A tryptophan at the end of a helix is the landmark of this site on a Rhizobium toxin, or possibly one domain of it. The same helix presents a tyrosine, a phenylalanine, an arginine and a glutamate to the binder, an antibody Fv. Nothing here rests on measured affinity: structures and outcomes alike are predictions.

Target: MSVKSRSCKLLPKARQDLEAIWRYTFETWSLQQANTYYSELIGCFPELAAGTARGRKVSGIKPDYLALACGSHFIIYKGDAQTLTIIRILHRRMNIAAHL

Starting design: VH: EVQLQESGPGLVKPSQSLSLTCTVTGYSFTSDDIWNWLRQLPGNKLEWMGYIIYSGSTLYNPSLKRRISITRDTSKNQFFLQLNSVTTEDTATYYCARKVVINNKPKQYWGQGTSVTVSS VL: DIQMTQTTSSLSASLGDRVTISCRASQDIVNYLNWYQQKPDGTVKLLIYYSSKLLSGVPSRFSGSGSGTDYSLTISNLDQDDIATYFCQQLGGVSRTFGGGTKLEIK

The predicted pose of the binder on its target:
């Protein structure tokens, strides 16, 4: 049980990732699917910040980085007691280390 | 049947503006529609120019952003391309293309293309 | 700007053959890649999106693969209807750049 939720910060590259995912989904499928998937992805951020969802370590990258599967993507993040930092949002088929 | 047709002048002089119209028949604009302009330059070089969506929001290729404008008239099922300050390097076949969702599956429809020559 | 290279500009093959068309990006495009078919009459059709997913109505003899910077379109059991020029397009960057095309001819 998480006693308090951390503040959540998106790095500029993570914001770019999220925008690119939304735009590609909209361009490929529909506005409804793009909005739904965007909401699914950002809905994982409060869960990470509160500790109700937890990522796992990824070999070959910085030891303080974690990855959570969310939809078809991994949310790559780090955090301390006060702040959760979203580093990247990468498709699950990608080599995570190559894109950090 | 959904059909797209490009129309406009086939010859434009350098430094002038190129204006093209895409007319859509057999369908009305929806919120899922994305309306693209593309062109095929000499040597089979396809280039995405930009798009407009139902709300009027646009996205442009950065290489053209200073010269391009895409607009639409939803009451006439038309959307428009304006390319300013053209040079001979803008000689191409211009296509309009539309992304739509039918039965929860994406589809793309392209017009037949219209040839535009930029020459004095 | 992300450049897309299709090294082979022209391919000649026999009916029933299996052909592979390659496309390379100048940087990782994270599978944001489409494949298009342009028939000799100029008609353009999207075949594959997100590098490997077939659009509805596209024959299953078409397949796409790849990741990172290297992508491929494979056509199995080549049919007369497959005479066309094939283009890749990246959607990883805002310029949405196309490759130079690969023209497929049947012997």
């Amino acid at each position: 049980m998480s006693v308090k939720s951390r503040s959540c910060k998106l790095l500029p590259k993570a914001r770019q990732d999220l925008e690119a995912i939304w735009r590609y989904t909209f361009e490929t499928w529909s506005l409804q699917q793009a909005n739904t998937y965007y909401s699914e992805l950002i809905g994982c951020f409060p869960e990470l910040a509160a500790g109700t969802a937890r990522g796992r370590k990824v070999s070959g990258i910085k030891p303080d980085y974690l990855a959570l599967a969310c939809g078809s993507h991994f949310i790559i993040y780090k955090g301390d007691a006060q702040t959760l930092t979203i580093i990247r949002i990468l498709h699950r088929r990608m080599n995570i280390a190559a894109h950090l | 049947e959904v059909q797209l047709q490009e129309s406009g002048p086939g010859l434009v002089k350098p430094s002038q503006s190129l204006s093209l119209t895409c007319t859509v028949t057999g369908y009305s604009f929806t919120s899922d529609d994305i309306w693209n302009w593309l062109r095929q330059l000499p040597g089979n070089k396809l280039e995405w120019m930009g798009y407009i969506i139902y709300s009027g929001s646009t996205l442009y290729n950065p290489s053209l952003k200073r010269r391009i404008s895409i607009t639409r008239d939803t009451s006439k099922n038309q959307f428009f391309l304006q390319l300013n300050s053209v040079t001979t390097e803008d000689t191409a076949t211009y296509y309009c293309a539309r992304k739509v969702v039918i039965n929860n599956k994406p589809k793309q429809y392209w017009g037949q293309g219209t040839s535009v020559t930029v020459s004095s | 700007d992300i450049q897309m290279t299709q090294t082979t500009s022209s391919l000649s093959a026999s009916l029933g053959d299996r052909v592979t068309i390659s496309c390379r990006a100048s940087q990782d495009i994270v599978n944001y890649l489409n494949w298009y078919q342009q028939k000799p009459d100029g008609t353009v059709k999207l075949l594959i999106y997100y590098s490997s997913k077939l659009l509805s109505g596209v024959p299953s003899r078409f397949s796409g693969s790849g990741s990172g910077t290297d992508y491929s379109l494979t056509i199995s059991n080549l049919d007369q209807d497959d005479i066309a020029t094939y283009f890749c397009q990246q959607l990883g960057g805002v310029s949405r750049t196309f490759g130079g095309g690969t023209k497929l001819e049947i012997k």

Binder residues carry the prefix H: for the heavy chain or L: for the light chain, and target residues have none. Numbering is sequential along each chain. At the start, the heavy chain covers Phe26 and Ser30, the light chain covers Tyr24, and both reach Glu27 and Trp29. Each candidate is made from the incumbent, the best design so far, and compared with it.

The first candidate carries L:Y49K, and predicted binding is greatly improved. The tyrosine at this framework position lies against Thr28 and Trp29 and hydrogen-bonds to the tryptophan. Lysine still touches both but bonds to the Thr28 backbone instead. Backbone carbonyls at the end of a helix lack their usual partners, so a flexible, positively charged donor plausibly suits this spot. Nearby hydrogen bonds to Tyr24 are lost, while L:Tyr50 gains contact with Trp29. This candidate becomes the incumbent.

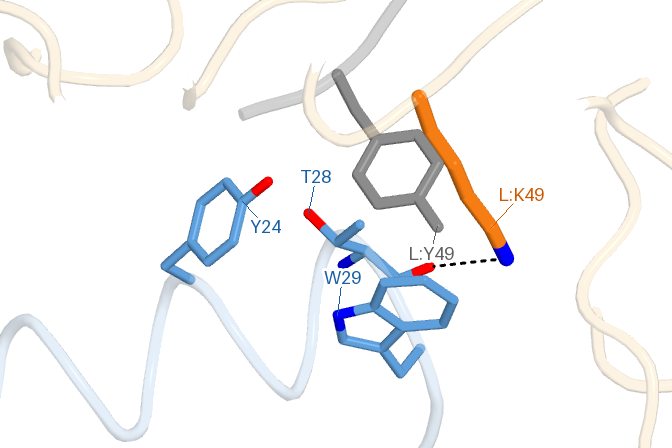
L:Y49K beside Tyr24, Thr28 and Trp29, with the old side chain gray, the new one orange and target residues blue. Each close-up shows one of several predicted models, with close polar atoms joined by dashes; the text follows the consensus of the predictions, so the two can differ.

With L:L91G, computed binding goes down. The leucine in CDR-L3 rests against the Tyr24 ring, which glycine hardly reaches. L:Asn34 recovers a hydrogen bond to Tyr24, but that apparently does not make up for the missing nonpolar surface. The leucine stays.

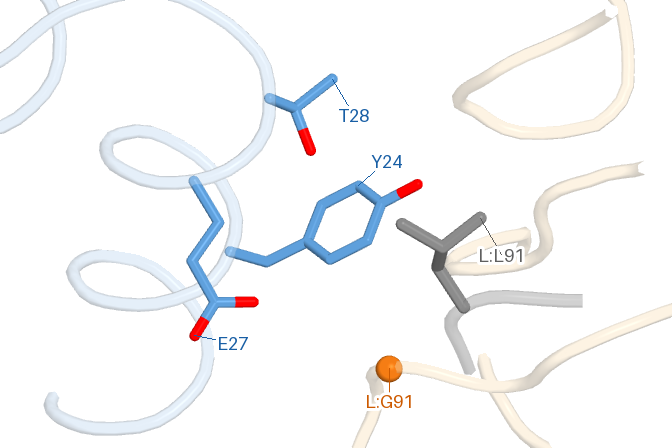
L:L91G with Tyr24, Glu27 and Thr28.

Pairing H:D33I with L:L91V also reduces predicted binding. The CDR-H1 aspartate only grazes Phe26, and isoleucine finds no lasting contact there. Valine keeps touching Tyr24 despite its shorter reach, and H:Tyr54 gains contact with Phe26 and Leu31. These contacts do not explain the decline, and either replacement could be responsible. Neither is kept.

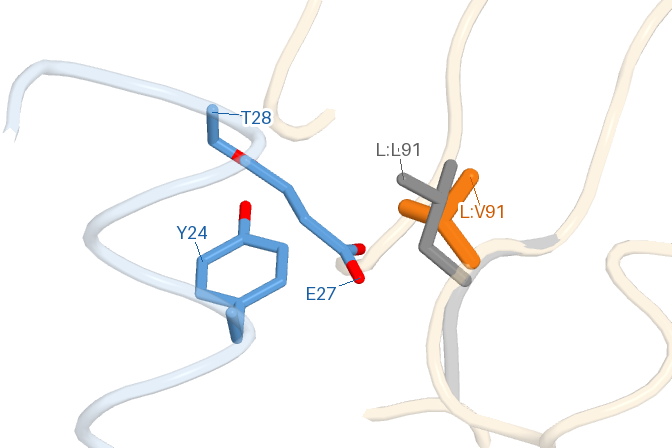
L:L91V with Tyr24, Glu27 and Thr28.

L:K49W makes the design far less likely to bind, by the model. Lysine lies along Thr28 and Trp29 and bonds to the backbone, whereas with tryptophan the complex cannot be placed reliably, leaving no new contacts to read. A rigid, bulky ring may be unable to follow the path of the slender lysine. The incumbent stands.

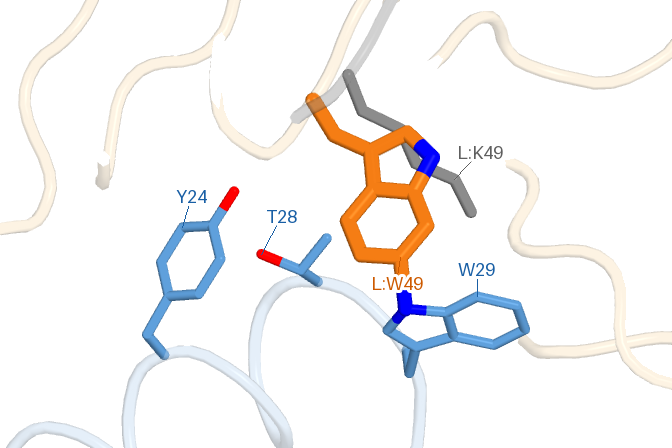
L:K49W with Tyr24, Thr28 and Trp29.

The next candidate combines H:P106L with L:K49Y, and the modelled interface deteriorates sharply. Leucine in CDR-H3 touches Thr28 as well as the proline's partner, Trp29. The restored tyrosine contacts both but lacks lysine's bond to the Thr28 backbone. The binder also shifts, losing the bonds from H:Asp32 and H:Lys99 to the backbones of Leu31 and Phe26. The result fits the earlier preference for lysine, though the leucine's share is unknown. Both replacements are dropped.

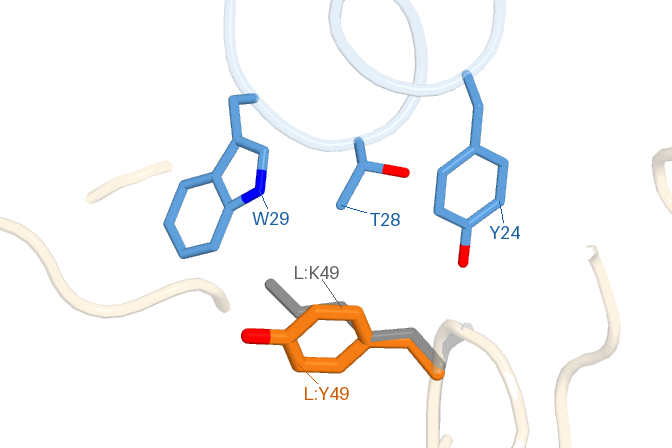
L:K49Y with Tyr24, Thr28 and Trp29, the old binder laid onto the new pose.

Computed binding falls steeply with L:Y32L. The CDR-L1 tyrosine lies against Tyr24 and His91, and the leucine variant yields no trustworthy arrangement of the complex. A shorter, branched side chain with no polar group may be a poor match for these partly polar rings. The replacement is discarded.

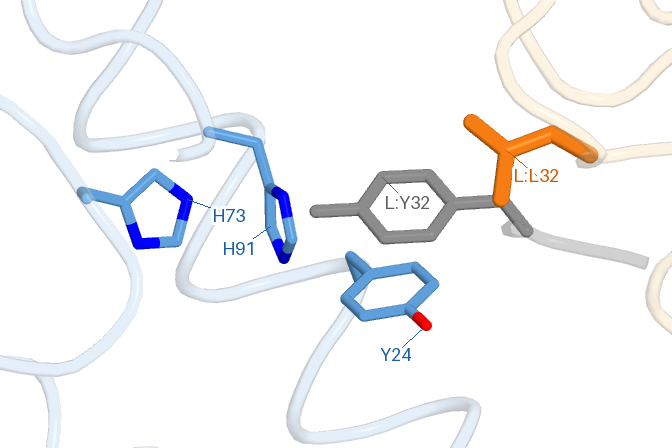
L:Y32L with Tyr24, His73 and His91.

H:I53L together with L:Y32R improves predicted binding. In CDR-H2, leucine keeps the isoleucine's contact with Phe26 and also reaches Trp22. Elsewhere in that loop, H:Tyr51, H:Ser57 and the backbone of H:Thr58 gain hydrogen bonds to Arg23. On the light chain, arginine holds on to Tyr24 but gives up His91, and L:Tyr50 loses its bond to that histidine. The closer engagement of CDR-H2 is a plausible cause, but neither replacement is tested alone. Both pass into the new incumbent.

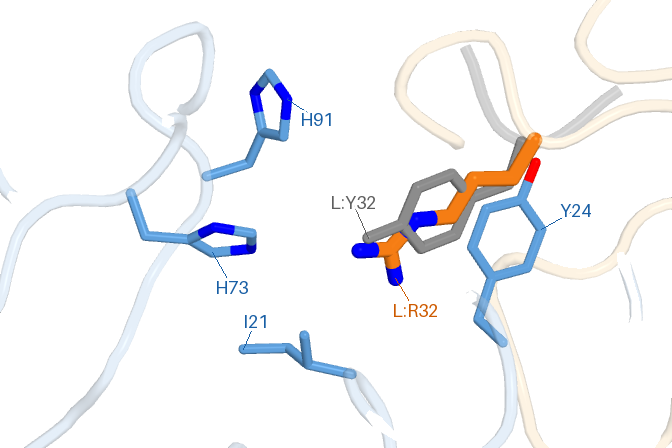
L:Y32R with Ile21, Tyr24, His73 and His91.

A candidate with H:D32S and H:I34N is less likely to bind, by the model. Serine, like the aspartate before it, only brushes Phe26 and Leu31. The clearer change is at H:34, where isoleucine spans Phe26 and Glu27 but asparagine touches only Phe26. A polar amide may cover this surface less well, although the pairing leaves the cause open. Neither is carried forward.

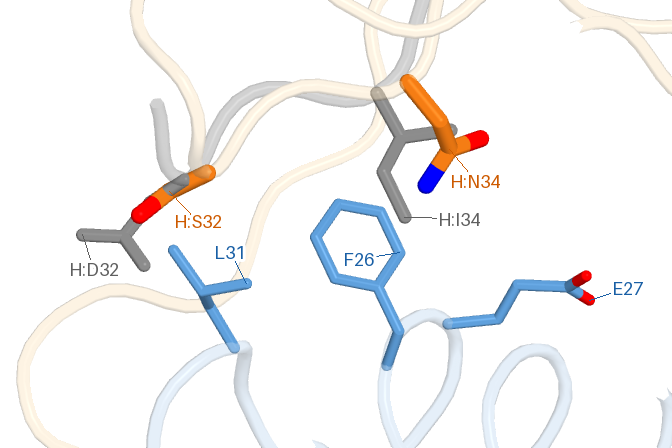
H:I34N and H:D32S with Phe26, Glu27 and Leu31.

H:P106I leaves predicted binding essentially unchanged. Proline and isoleucine both rest against Trp29, which suggests that this contact can do without the proline ring. The incumbent keeps its proline.

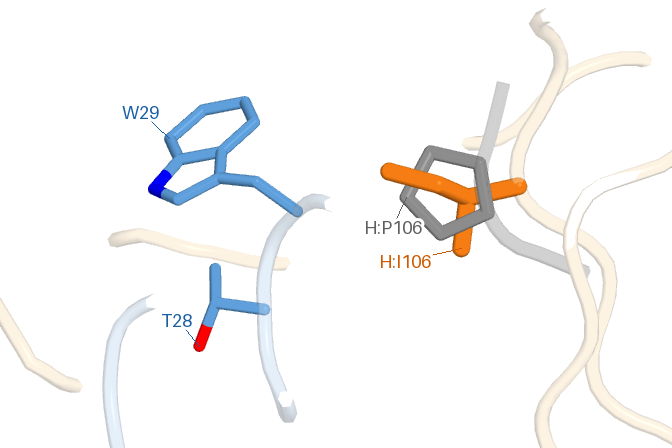
H:P106I with Thr28 and Trp29.

Under L:V30W, the modelled interface deteriorates badly. The CDR-L1 valine sits against His91 and Met94, while tryptophan meets Arg93 and Met94. The bond from L:Asn31 to Arg93 disappears, as do the contacts of L:Lys49 with Trp29 and L:Leu91 with Tyr24. Such scattered losses suggest that the large ring pushes the light chain away from the helix. Valine is retained.

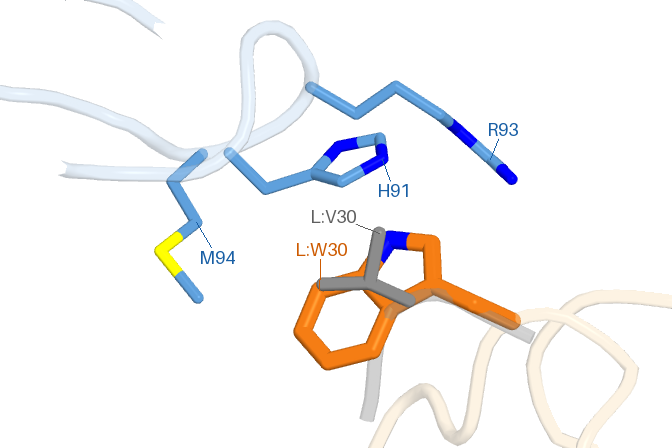
L:V30W with His91, Arg93 and Met94.

With H:K99R, computed binding holds about level. In this incumbent, the CDR-H3 lysine hydrogen-bonds to the Glu27 backbone. Arginine does the same and also touches Phe26 and bonds to its backbone. The extra contacts bring no clear gain, perhaps because either positive group satisfies the end of the helix. Lysine stays.

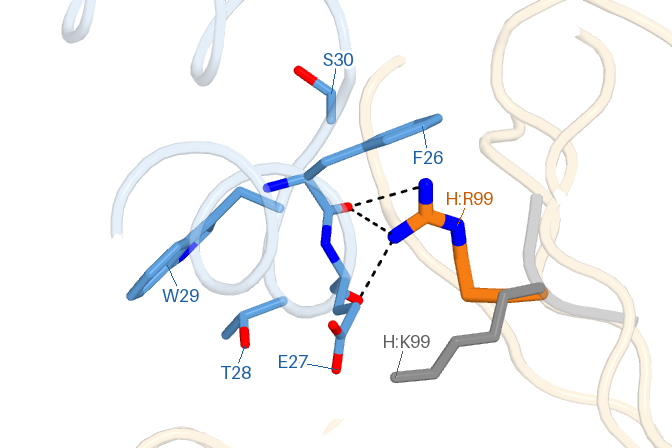
H:K99R with Phe26, Glu27, Thr28, Trp29 and Ser30.

L:Y50A makes the design more likely to bind, by the model. The CDR-L2 tyrosine touches Tyr24 and Trp29 and hydrogen-bonds to Arg93, and alanine keeps only the Trp29 contact. The contacts alone do not account for the gain, though removing the ring may relieve crowding between the two target aromatics. This candidate takes over as the incumbent.

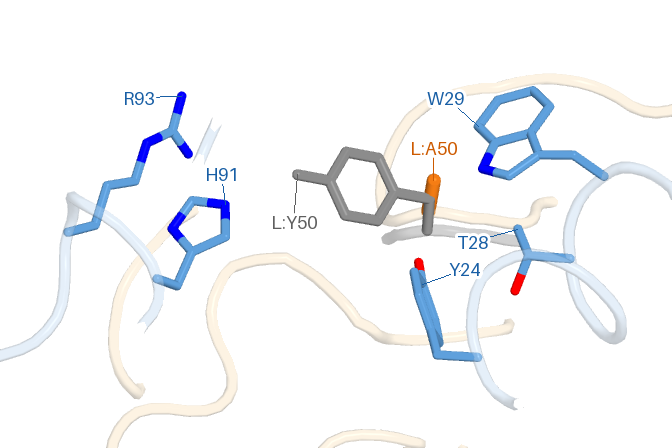
L:Y50A with Tyr24, Thr28, Trp29, His91 and Arg93.

Predicted binding is greatly reduced by H:I34P with H:S57T. Proline touches Phe26 but loses the isoleucine's contact with Glu27, and threonine does not keep the serine's bond to Arg23. H:Tyr51 and H:Thr58 also let go of Arg23, and H:Leu53 leaves Trp22. Proline could distort the backbone, or threonine's extra methyl could disturb CDR-H2, and this candidate cannot separate the two. Both are set aside.

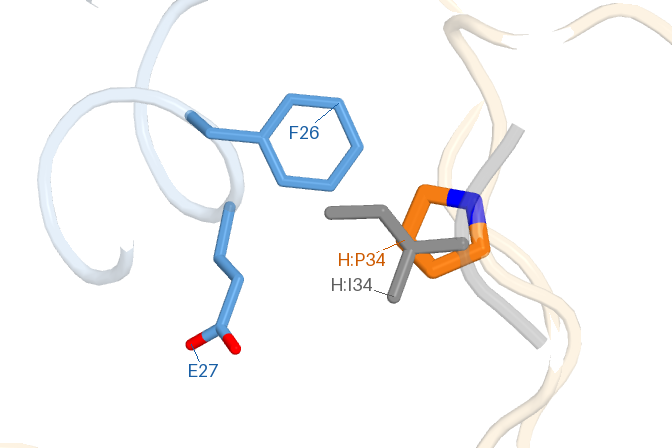
H:I34P with Phe26 and Glu27.

H:K99R, now in the design with L:Ala50, again makes little difference to computed binding. Here lysine bonds to the backbones of Phe26 and Trp29. Arginine bonds to those of Phe26 and Glu27 and leans on Phe26, while H:Pro106 loses contact with Trp29. The exchange appears roughly even, and lysine remains.

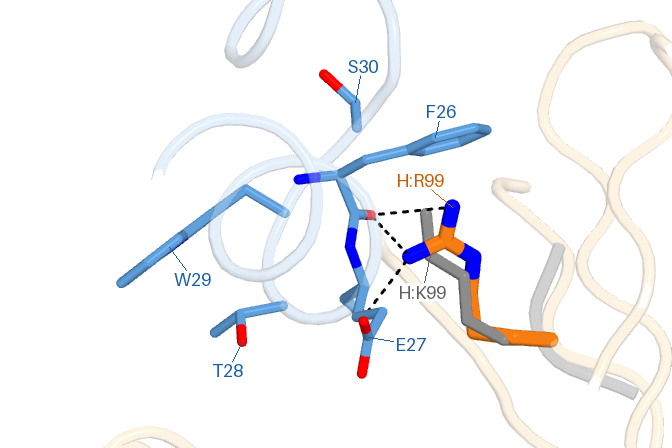
H:K99R with Phe26, Glu27, Thr28, Trp29 and Ser30.

Computed binding goes down with L:R96H. The CDR-L3 arginine forms a salt bridge with Glu27, which histidine turns into a hydrogen bond, and H:Pro106 slips off Trp29. Histidine is shorter and mostly uncharged at neutral pH, so it is probably a weaker partner for the carboxylate. Arginine is kept.

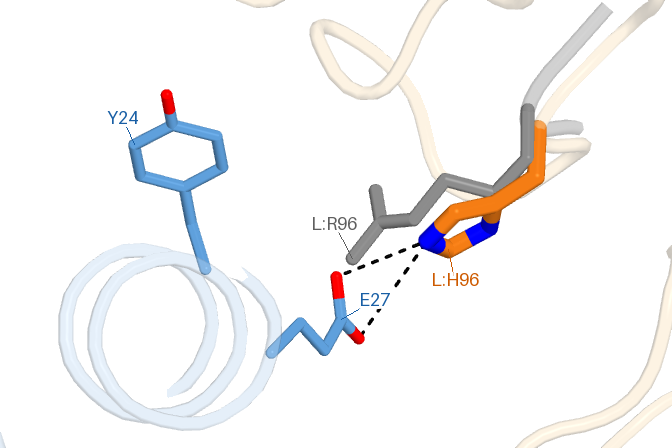
L:R96H with Tyr24 and Glu27.

L:R32Q leaves the modelled interface about as good as before. Glutamine lies against Tyr24 just as arginine does, so a positive charge seems unnecessary here. Tyrosine, arginine and glutamine all offer a flat, polar end, which the poorly tolerated leucine lacks. The incumbent does not change.

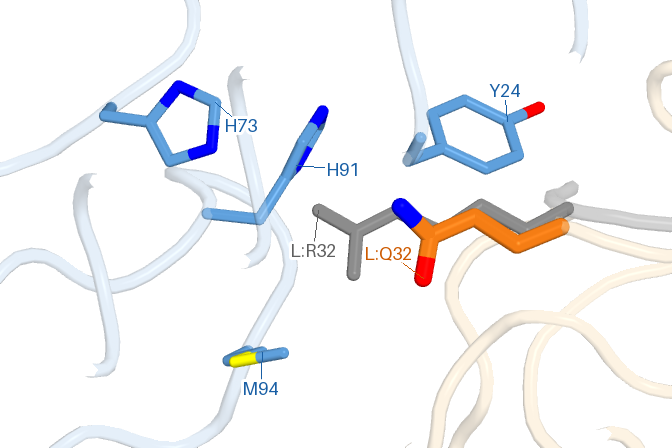
L:R32Q with Tyr24, His73, His91 and Met94.

The best design overall carries H:I53L, L:Y32R, L:Y49K and L:Y50A. Its predicted binding is much improved over the start, and its interface is modelled with confidence.

Final design: VH: EVQLQESGPGLVKPSQSLSLTCTVTGYSFTSDDIWNWLRQLPGNKLEWMGYILYSGSTLYNPSLKRRISITRDTSKNQFFLQLNSVTTEDTATYYCARKVVINNKPKQYWGQGTSVTVSS VL: DIQMTQTTSSLSASLGDRVTISCRASQDIVNRLNWYQQKPDGTVKLLIKASSKLLSGVPSRFSGSGSGTDYSLTISNLDQDDIATYFCQQLGGVSRTFGGGTKLEIK

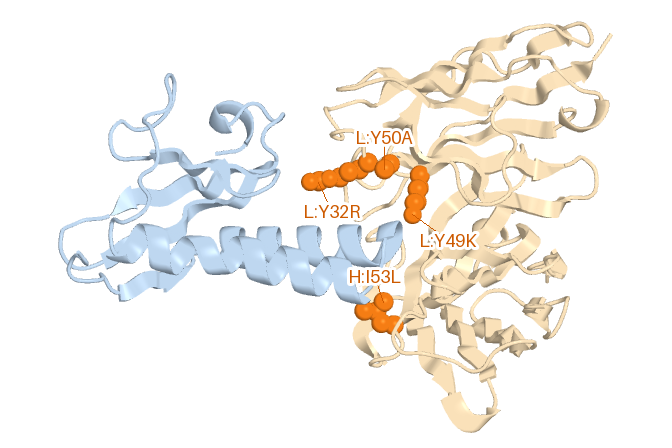
The whole final complex, with the target pale blue, the binder pale orange and side chains that differ from the start as orange spheres.

The predictions favor a binder that meets the end of the target helix with long, positive side chains: lysine at L:49 for the Thr28 backbone, and lysine or arginine at H:99 for the backbone around Phe26. Glu27 is best served by a salt bridge from L:Arg96. The aromatics take moderate nonpolar side chains, with L:Leu91 on Tyr24, H:Ile34 on Phe26, and proline or isoleucine at H:106 on Trp29. L:32 accepts arginine or glutamine against Tyr24, while alanine does better than tyrosine at L:50. The best design also sets H:Leu53 against Trp22 and Phe26 and holds Arg23 through H:Tyr51, H:Ser57 and H:Thr58, although their separate contributions are unknown.

The predictions disfavor aromatic rings at L:49, tryptophan at L:30, leucine at L:32, glycine at L:91 and histidine at L:96. Asparagine and proline at H:34 are suspect too, though each is seen only alongside another replacement.